# Minibinder variants against a bacterial DUF402 protein

The surface this binder covers on its target, a bacterial DUF402 domain-containing protein, is mostly helical, with strands alongside, and mixes hydrophobic, polar and charged side chains. The 92-residue minibinder meets it mainly through helix 1, helix 3 and the loop leading into helix 3. All structures and outcomes here are computed predictions, untested by experiment.

Target sequence: MNKIQLFRRRYIPDEIKELKDDIVLSADDKMILTKWNVLKPRKDIARGVSAYFLDKGIKVSKVYDAEDNLVYWYCDIIETVHEEGSLKYVFNDLLIDVLVYPDGFVKVVDMDEFADVMDEKRLDNSVIAQALRSADALLQVIYSGKFVNYTKIIEDAENI

Starting binder: KKTFFEKAYNFLNNLLKFLKEVFGVSDKKANEFKKIGEKAIKEVAKSKSLSKGDKEKDKDGKKGRGESKVERALFLLLHLFLAFLFQIKKNQ

Predicted structure:
């Protein structure tokens, strides 16, 4: 595999960070699969396996704790910035994150912070609208019972 | 600073603005969502305010799956908003 560079862009705080320690398992025009360990020690999570669905504006991560227990599926709403032929990918974090727990409980995290961003007008409405449209699409997949189409891809990659 | 009702109603008003201005929803449909959201805020306000999870922090300083009253209201409003958008798109 060619050496691709993965970057995470956050708007609040405004930062871009190279994910240079993430291990790329596979990459094509539609999807990038990675595995990773947390950058700093944490009590709740330790590692994960991620699929970046480049055409769908989401990243789905299977997240484990230090004892290899499944904690949850962590879904990021993203915008992928990538020029054709480039090895560089920038993933803009679009604020909304969705957790899917092993028992099926679904939670959208950091809602108080998202509400403050909207109320204080800290981001352009176009960014907020894109995040809401992509979250809608993701939740439709989850509630229609099609989330397994994403999780199966990740689980198959783990079994290699 | 901001009370439960201030935060919840501000968020609902922002969602209503997005329904009309960004998603092009009619005034009639936006008013339907407004009523749904107002009812949801009142029901959360009336609910038992605490679960064990809302008051206990885990070791990471994060709350468990139960959130504060404000966070429950905001999550419910977002969930209702997205379900409402899905229903509108399904009916087109």
């Amino acid at each position: 595999m060619n050496k691709i560079q993965l970057f995470r862009r956050r708007y609040i705080p405004d930062e871009i960070k190279e994910l240079k320690d993430d291990i790329v398992l596979s990459a094509d025009d539609k999807m990038i699969l990675t595995k990773w360990n947390v950058l700093k020690p944490r009590k709740d999570i330790a590692r994960g396996v991620s699929a970046y669905f480049l055409d769908k504006g989401i990243k789905v991560s299977k997240v484990y704790d230090a004892e290899d227990n499944l904690v949850y599926w962590y879904c990021d709403i993203i915008e992928t910035v990538h020029e054709e032929g480039s090895l560089k990918y920038v993933f803009n974090d679009l604020l909304i994150d969705v957790l899917v727990y092993p028992d099926g409980f679904v939670k959208v995290v950091d809602m108080d912070e998202f509400a403050d961003v909207m109320d204080e007008k800290r981001l352009d409405n176009s960014v907020i609208a894109q995040a809401l449209r992509s979250a809608d699409a993701l939740l439709q997949v989850i509630y229609s019972g099609k989330f397994v189409n994403y999780t199966k891809i990740i689980e198959d990659a783990e079994n290699i | 600073k901001k009370t439960f009702f201030e935060k919840a109603y501000n968020f609902l008003n922002n969602l209503l603005k997005f329904l009309k201005e960004v998603f092009g929803v009619s005034d009639k449909k936006a008013n339907e969502f407004k009523k749904i959201g107002e009812k949801a805020i009142k029901e959360v306000a009336k609910s038992k305010s605490l679960s064990k999870g809302d008051k206990e922090k885990d070791k990471d300083g994060k709350k468990g799956r139960g959130e504060s009253k404000v966070e429950r209201a905001l999550f419910l409003l977002l969930h209702l908003f997205l379900a409402f958008l899905f229903q509108i798109k399904k009916n087109q």

Every mutation is in the binder and is made on the incumbent, the best design so far.

## 1. F75N

Does predicted binding go down after F75N? No, it goes up. On helix 3, F75 rests against target strand residues K107 and V108. Asparagine keeps touching V108 and hydrogen bonds to its backbone, which suggests that a small amide suits this exposed backbone better than a ring. Binder N10 also gains a hydrogen bond to target D119. This variant becomes the incumbent.

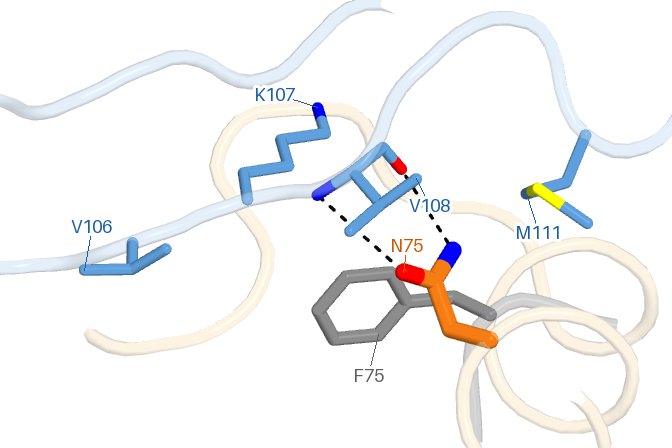
F75N beside target V106, K107, V108 and M111, with the old side chain gray, the new one orange and target residues blue. In every panel, a dashed line is a polar contact in that particular model; the description keeps to bonds found in a majority of the models.

## 2. L15W

Would you agree that L15W beats the incumbent? The prediction disagrees: it binds worse. L15, on helix 1, only grazes target M118, while tryptophan lies against target F114, M118 and L132. However, binder N10 loses its hold on target D119, and binder L74 leaves target A115. The bulky ring may gain its contacts at the expense of the fit elsewhere.

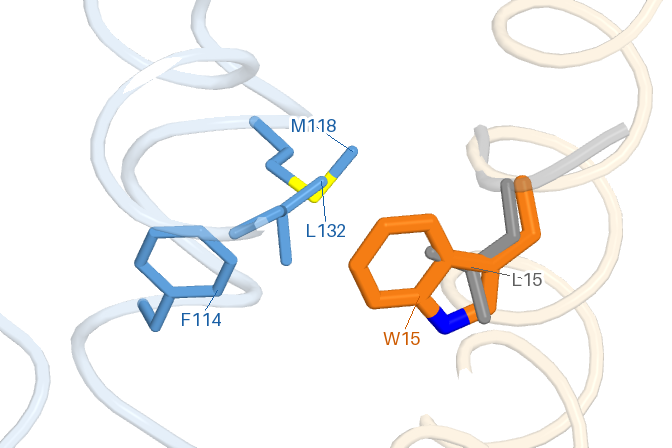
L15W with target F114, M118 and L132.

## 3. K7E

How does K7E affect the bound state? The modelled complex is strongly destabilised. K7, on helix 1, forms a salt bridge with target D112 in the starting design, though it only brushes it in the incumbent. Glutamate finds no lasting partner, binder N10 loses its hydrogen bond to target D119, and binder L74 parts from target A115. Repulsion from this acidic patch is a likely cause.

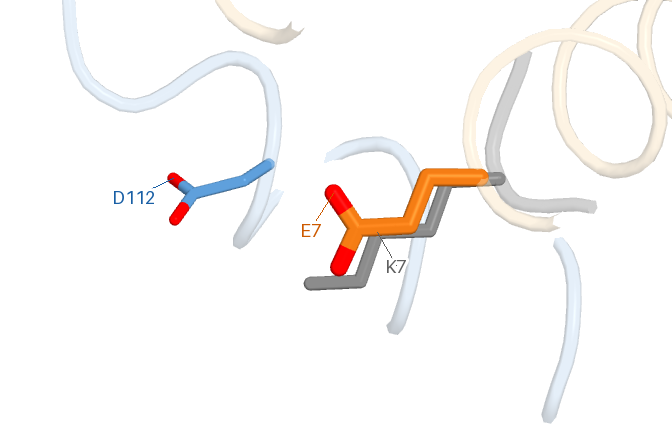
K7E with target D112.

## 4. N14V

Is N14V a mutation you would regret ordering? Probably, since predicted binding gets far worse. N14, on helix 1, sits against target M118. With valine, the binder cannot be placed reliably, so there are no new contacts to compare. Valine lacks the polar amide and its branched shape is less suited to helices, either of which might matter.

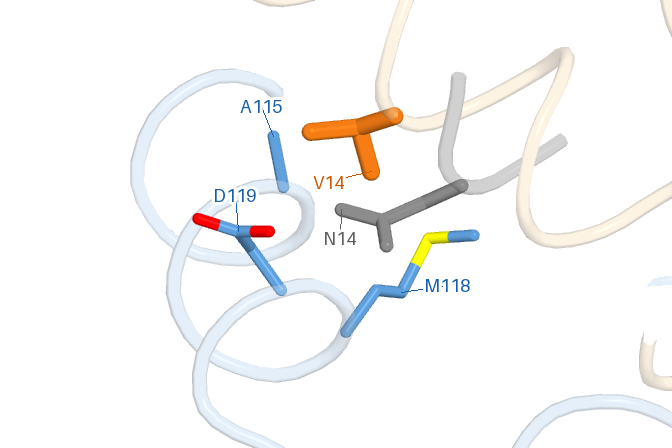
N14V with target A115, M118 and D119.

## 5. F81K

Is binding expected to fall with F81K? Yes, sharply. F81, on helix 3, makes a hydrophobic contact with target L132, and the lysine variant has no dependable bound arrangement. A charge is probably costly beside this leucine, and losing the ring could also disturb the binder's own packing.

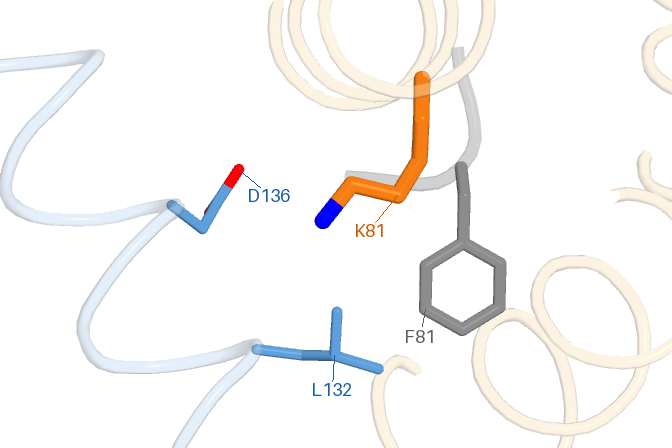
F81K with target L132 and D136.

## 6. F18V

Is it fair to call F18V a better binder than the incumbent? Yes, it is predicted to be far better. On helix 1, F18 spans target M118, N125, I128 and A129, of which valine keeps N125 and A129. Binder E21 now hydrogen bonds to target N125, and binder V22 and F23 reach target A129, so the smaller residue may let this end of the helix settle. Binder N10 and E67 lose contacts with target D119 and K107, respectively, but the trade appears worthwhile. The incumbent is now F18V/F75N.

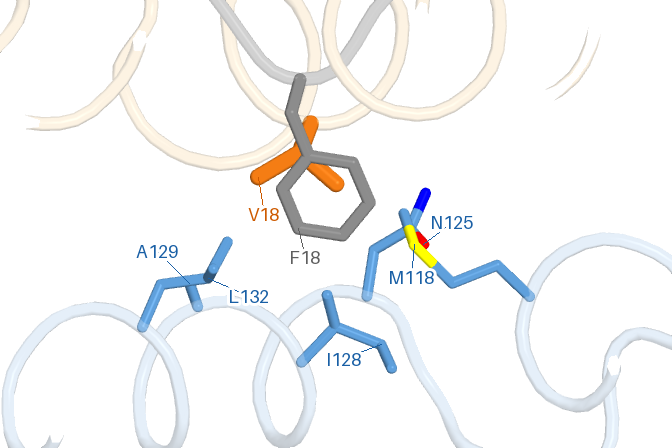
F18V with target M118, N125, I128, A129 and L132.

## 7. H79W

What does H79W do to the complex? Its computed stability is about the same. H79, on helix 3, touches target Y143 and hydrogen bonds to it. Tryptophan gives up the bond but lies against both Y143 and target L139. Added hydrophobic contact may offset the loss, or the position may simply matter little. The incumbent keeps H79.

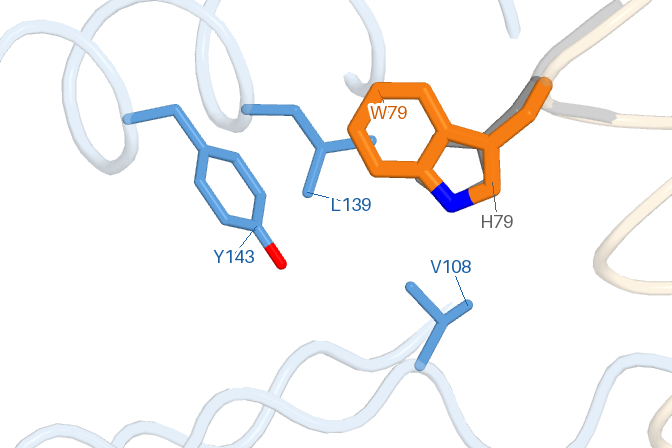
H79W with target V108, L139 and Y143.

## 8. H79D

Would ordering H79D be cause for regret? Not really, as predicted binding hardly changes. Aspartate loses the histidine's hydrogen bond and packing with target Y143 and makes no consistent contact of its own. With both a large aromatic and a small acid tolerated, position 79 seems to contribute little.

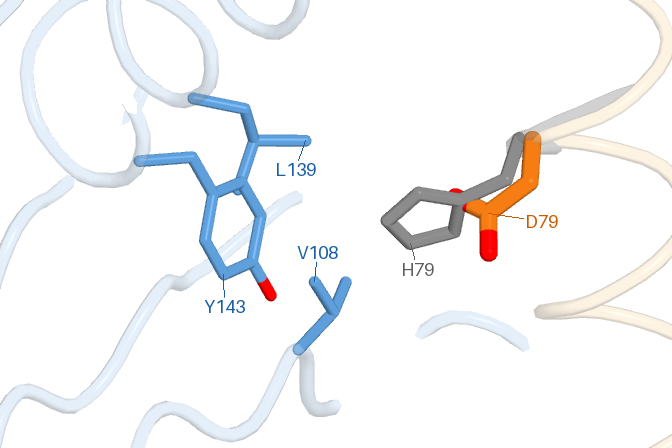
H79D with target V108, L139 and Y143.

## 9. N10R

Does N10R lower predicted binding? Yes, it does. N10, on helix 1, now only skims target D119, whereas arginine rests against it without forming a salt bridge. A positive charge near an aspartate looks attractive on paper, and the contacts do not explain the decline.

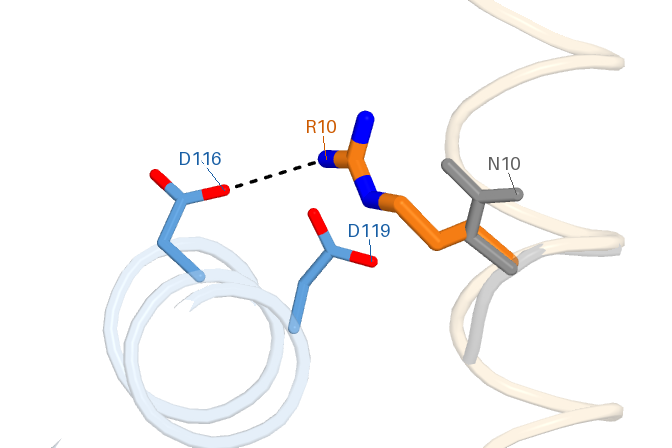
N10R with target D116 and D119.

## 10. K63M

Can K63M claim to outdo the incumbent? No, the two are predicted to be about equal. Loop residue K63 touches target V109 and forms a salt bridge with target D110, while methionine has only glancing contact with target Y101 and K107. A salt bridge from a flexible loop may be worth little when water competes for both charges.

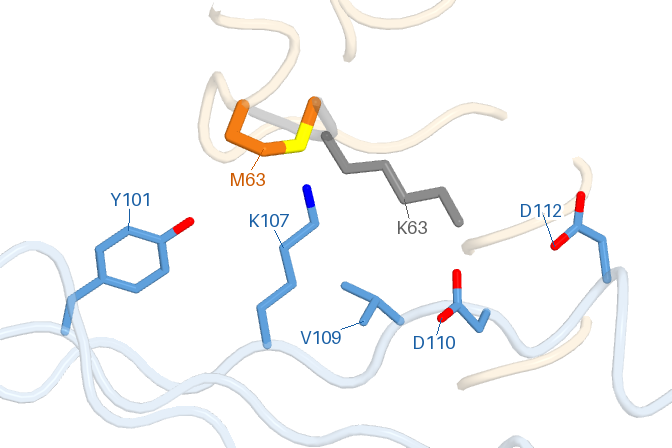
K63M with target Y101, K107, V109, D110 and D112.

## 11. K62G

How would you describe the effect of K62G? The modelled bound state is essentially unaltered. In the same loop, K62 lightly brushes target R42, D44, I45 and Y72, and glycine has no persistent contact. The lysine apparently supplies little that can be lost.

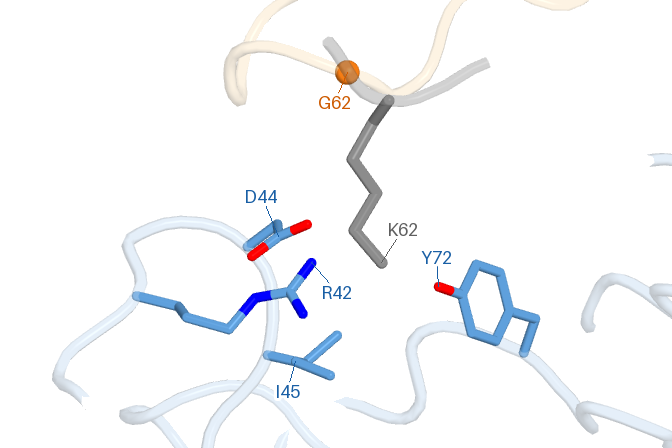
K62G with target R42, D44, I45 and Y72.

## 12. F86R

Would you regret choosing F86R? No, it improves predicted binding. F86, on helix 3, has no stable target contact in the incumbent. Arginine forms a salt bridge with target D136 and lies along target Q140, so a long, positive side chain seems a better match for this polar patch. The incumbent becomes F18V/F75N/F86R.

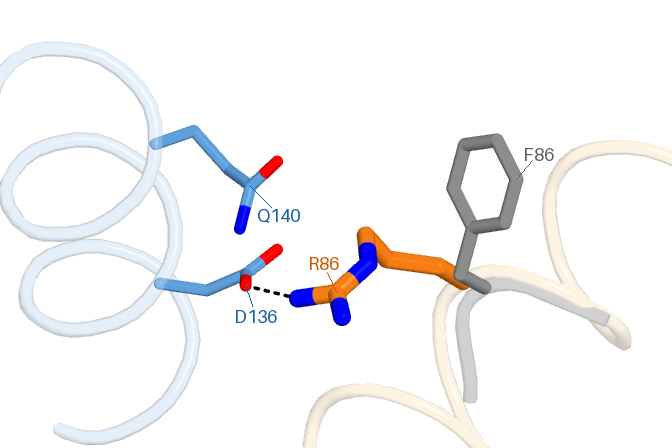
F86R with target D136 and Q140.

## 13. L74K

Does computed binding drop after L74K? Yes, by a wide margin. L74, on helix 3, nestles against target M111 and D112. Lysine exchanges that packing for a salt bridge with D112. Meanwhile binder K2 loses its salt bridge to target D119, and binder F11 and V18 lose target F114 and N125, respectively. The new charge pair apparently cannot replace a leucine that helps seat the wider interface.

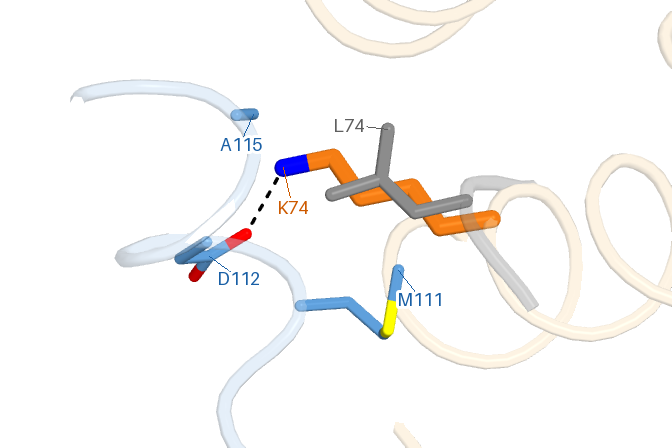
L74K with target M111, D112 and A115.

## 14. V22I

Would you rate V22I above the incumbent? The prediction puts them about level. V22, on helix 1, meets target N125 and A129. Isoleucine keeps both and adds target S126, but one extra carbon against a small polar residue probably offers little. V22 stays.

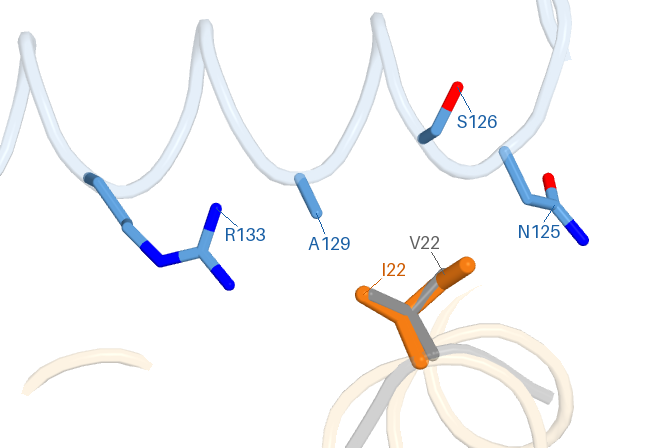
V22I with target N125, S126, A129 and R133.

## 15. R65Q

What is the impact of R65Q on the bound state? Its predicted stability barely moves. Loop residue R65 lies against target Y101 and F105 and forms a salt bridge with target D103. Glutamine instead hydrogen bonds to Y101 and makes a backbone hydrogen bond with target K107. Binder G66 loses its own bond to K107, binder H79 loses packing with target Y143, and binder V18 gains target I128. These exchanges seem to cancel.

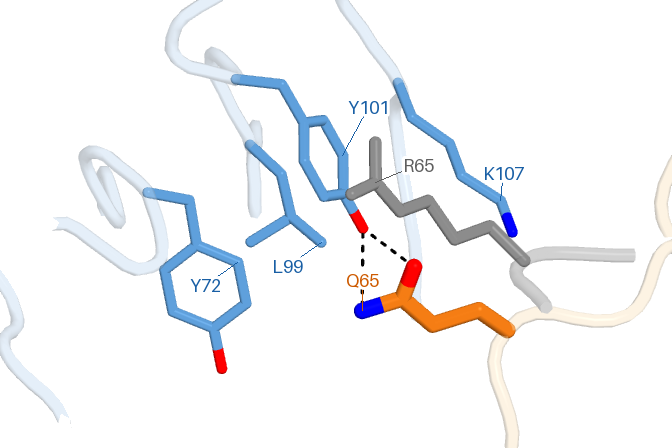
R65Q with target Y72, L99, Y101 and K107, the old binder laid onto the new pose.

## 16. R86H

Is R86H an order you would come to regret? Not really, since expected binding is much the same. Histidine replaces the arginine's salt bridge to target D136 with a hydrogen bond and close packing, and still touches target Q140. Either kind of polar partner appears to serve D136. The incumbent retains arginine.

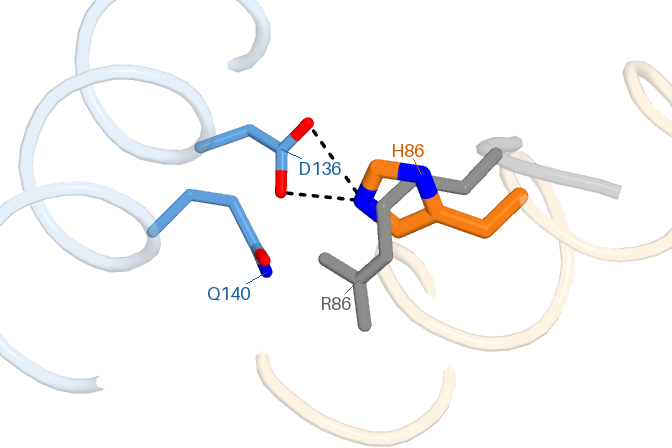
R86H with target D136 and Q140.

## 17. V18R

Does V18R weaken modelled binding? Yes, greatly. Valine sits against target N125 and A129, while arginine reaches target M118 and I128 and hydrogen bonds to N125. Binder F81 also loses its contact with target L132. Since phenylalanine and arginine both fare far worse than valine, size is the likely shared problem.

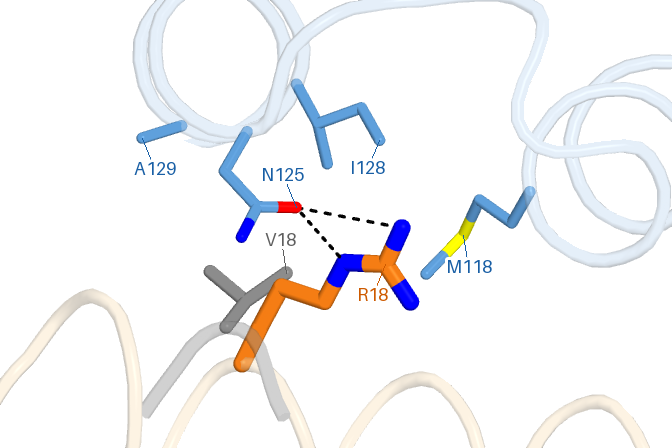
V18R with target M118, N125, I128 and A129.

## 18. N10T

Should N10T count as a better binder than the incumbent? No, it is predicted to be roughly equal. Threonine makes fuller contact with target D119 than asparagine does, but binder N14 loses its hydrogen bond to that residue. One change may balance the other, and N10 stays.

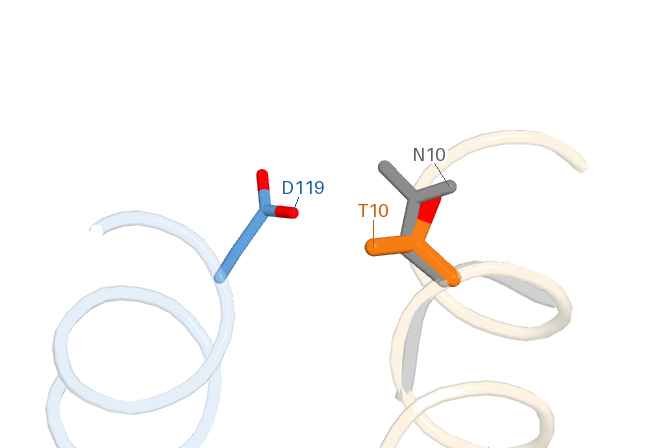
N10T with target D119.

## The best design

The best design overall is F18V/F75N/F86R. It is predicted to bind far better than the start, and its interface is modelled with confidence.

Final binder: KKTFFEKAYNFLNNLLKVLKEVFGVSDKKANEFKKIGEKAIKEVAKSKSLSKGDKEKDKDGKKGRGESKVERALNLLLHLFLAFLRQIKKNQ

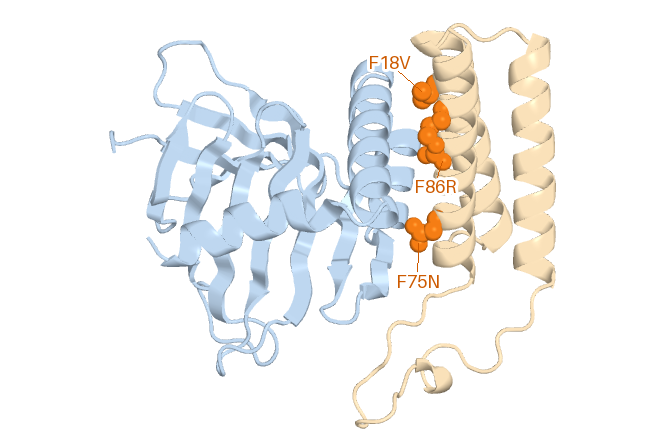
The whole final complex, with the target pale blue, the binder pale orange and side chains that differ from the start as orange spheres.

## What this target wants from a binder

The predictions favor a hydrophobic centre. Binder F11, L74 and L78 gather around target M111, with F11 also covering target F114, A115 and M118, while binder F81 and L82 meet target L132. At binder position 18, they favor a compact residue such as valine against target N125 and A129.

Around that centre, they favor matched polar groups on the binder: asparagine at 75 for the backbone of target V108, arginine or histidine at 86 for target D136, and asparagine kept at 14 beside target M118 and D119. Binder positions 22, 62, 63, 65 and 79 tolerate the substitutions tried, without gain.

The predictions argue against lysine at binder positions 74 and 81, bulky residues at 15 and 18, valine at 14, and an acid at 7 near target D112. Positive charge near an acidic patch is no guarantee either: at binder position 10, beside target D119, asparagine or threonine is favored over arginine.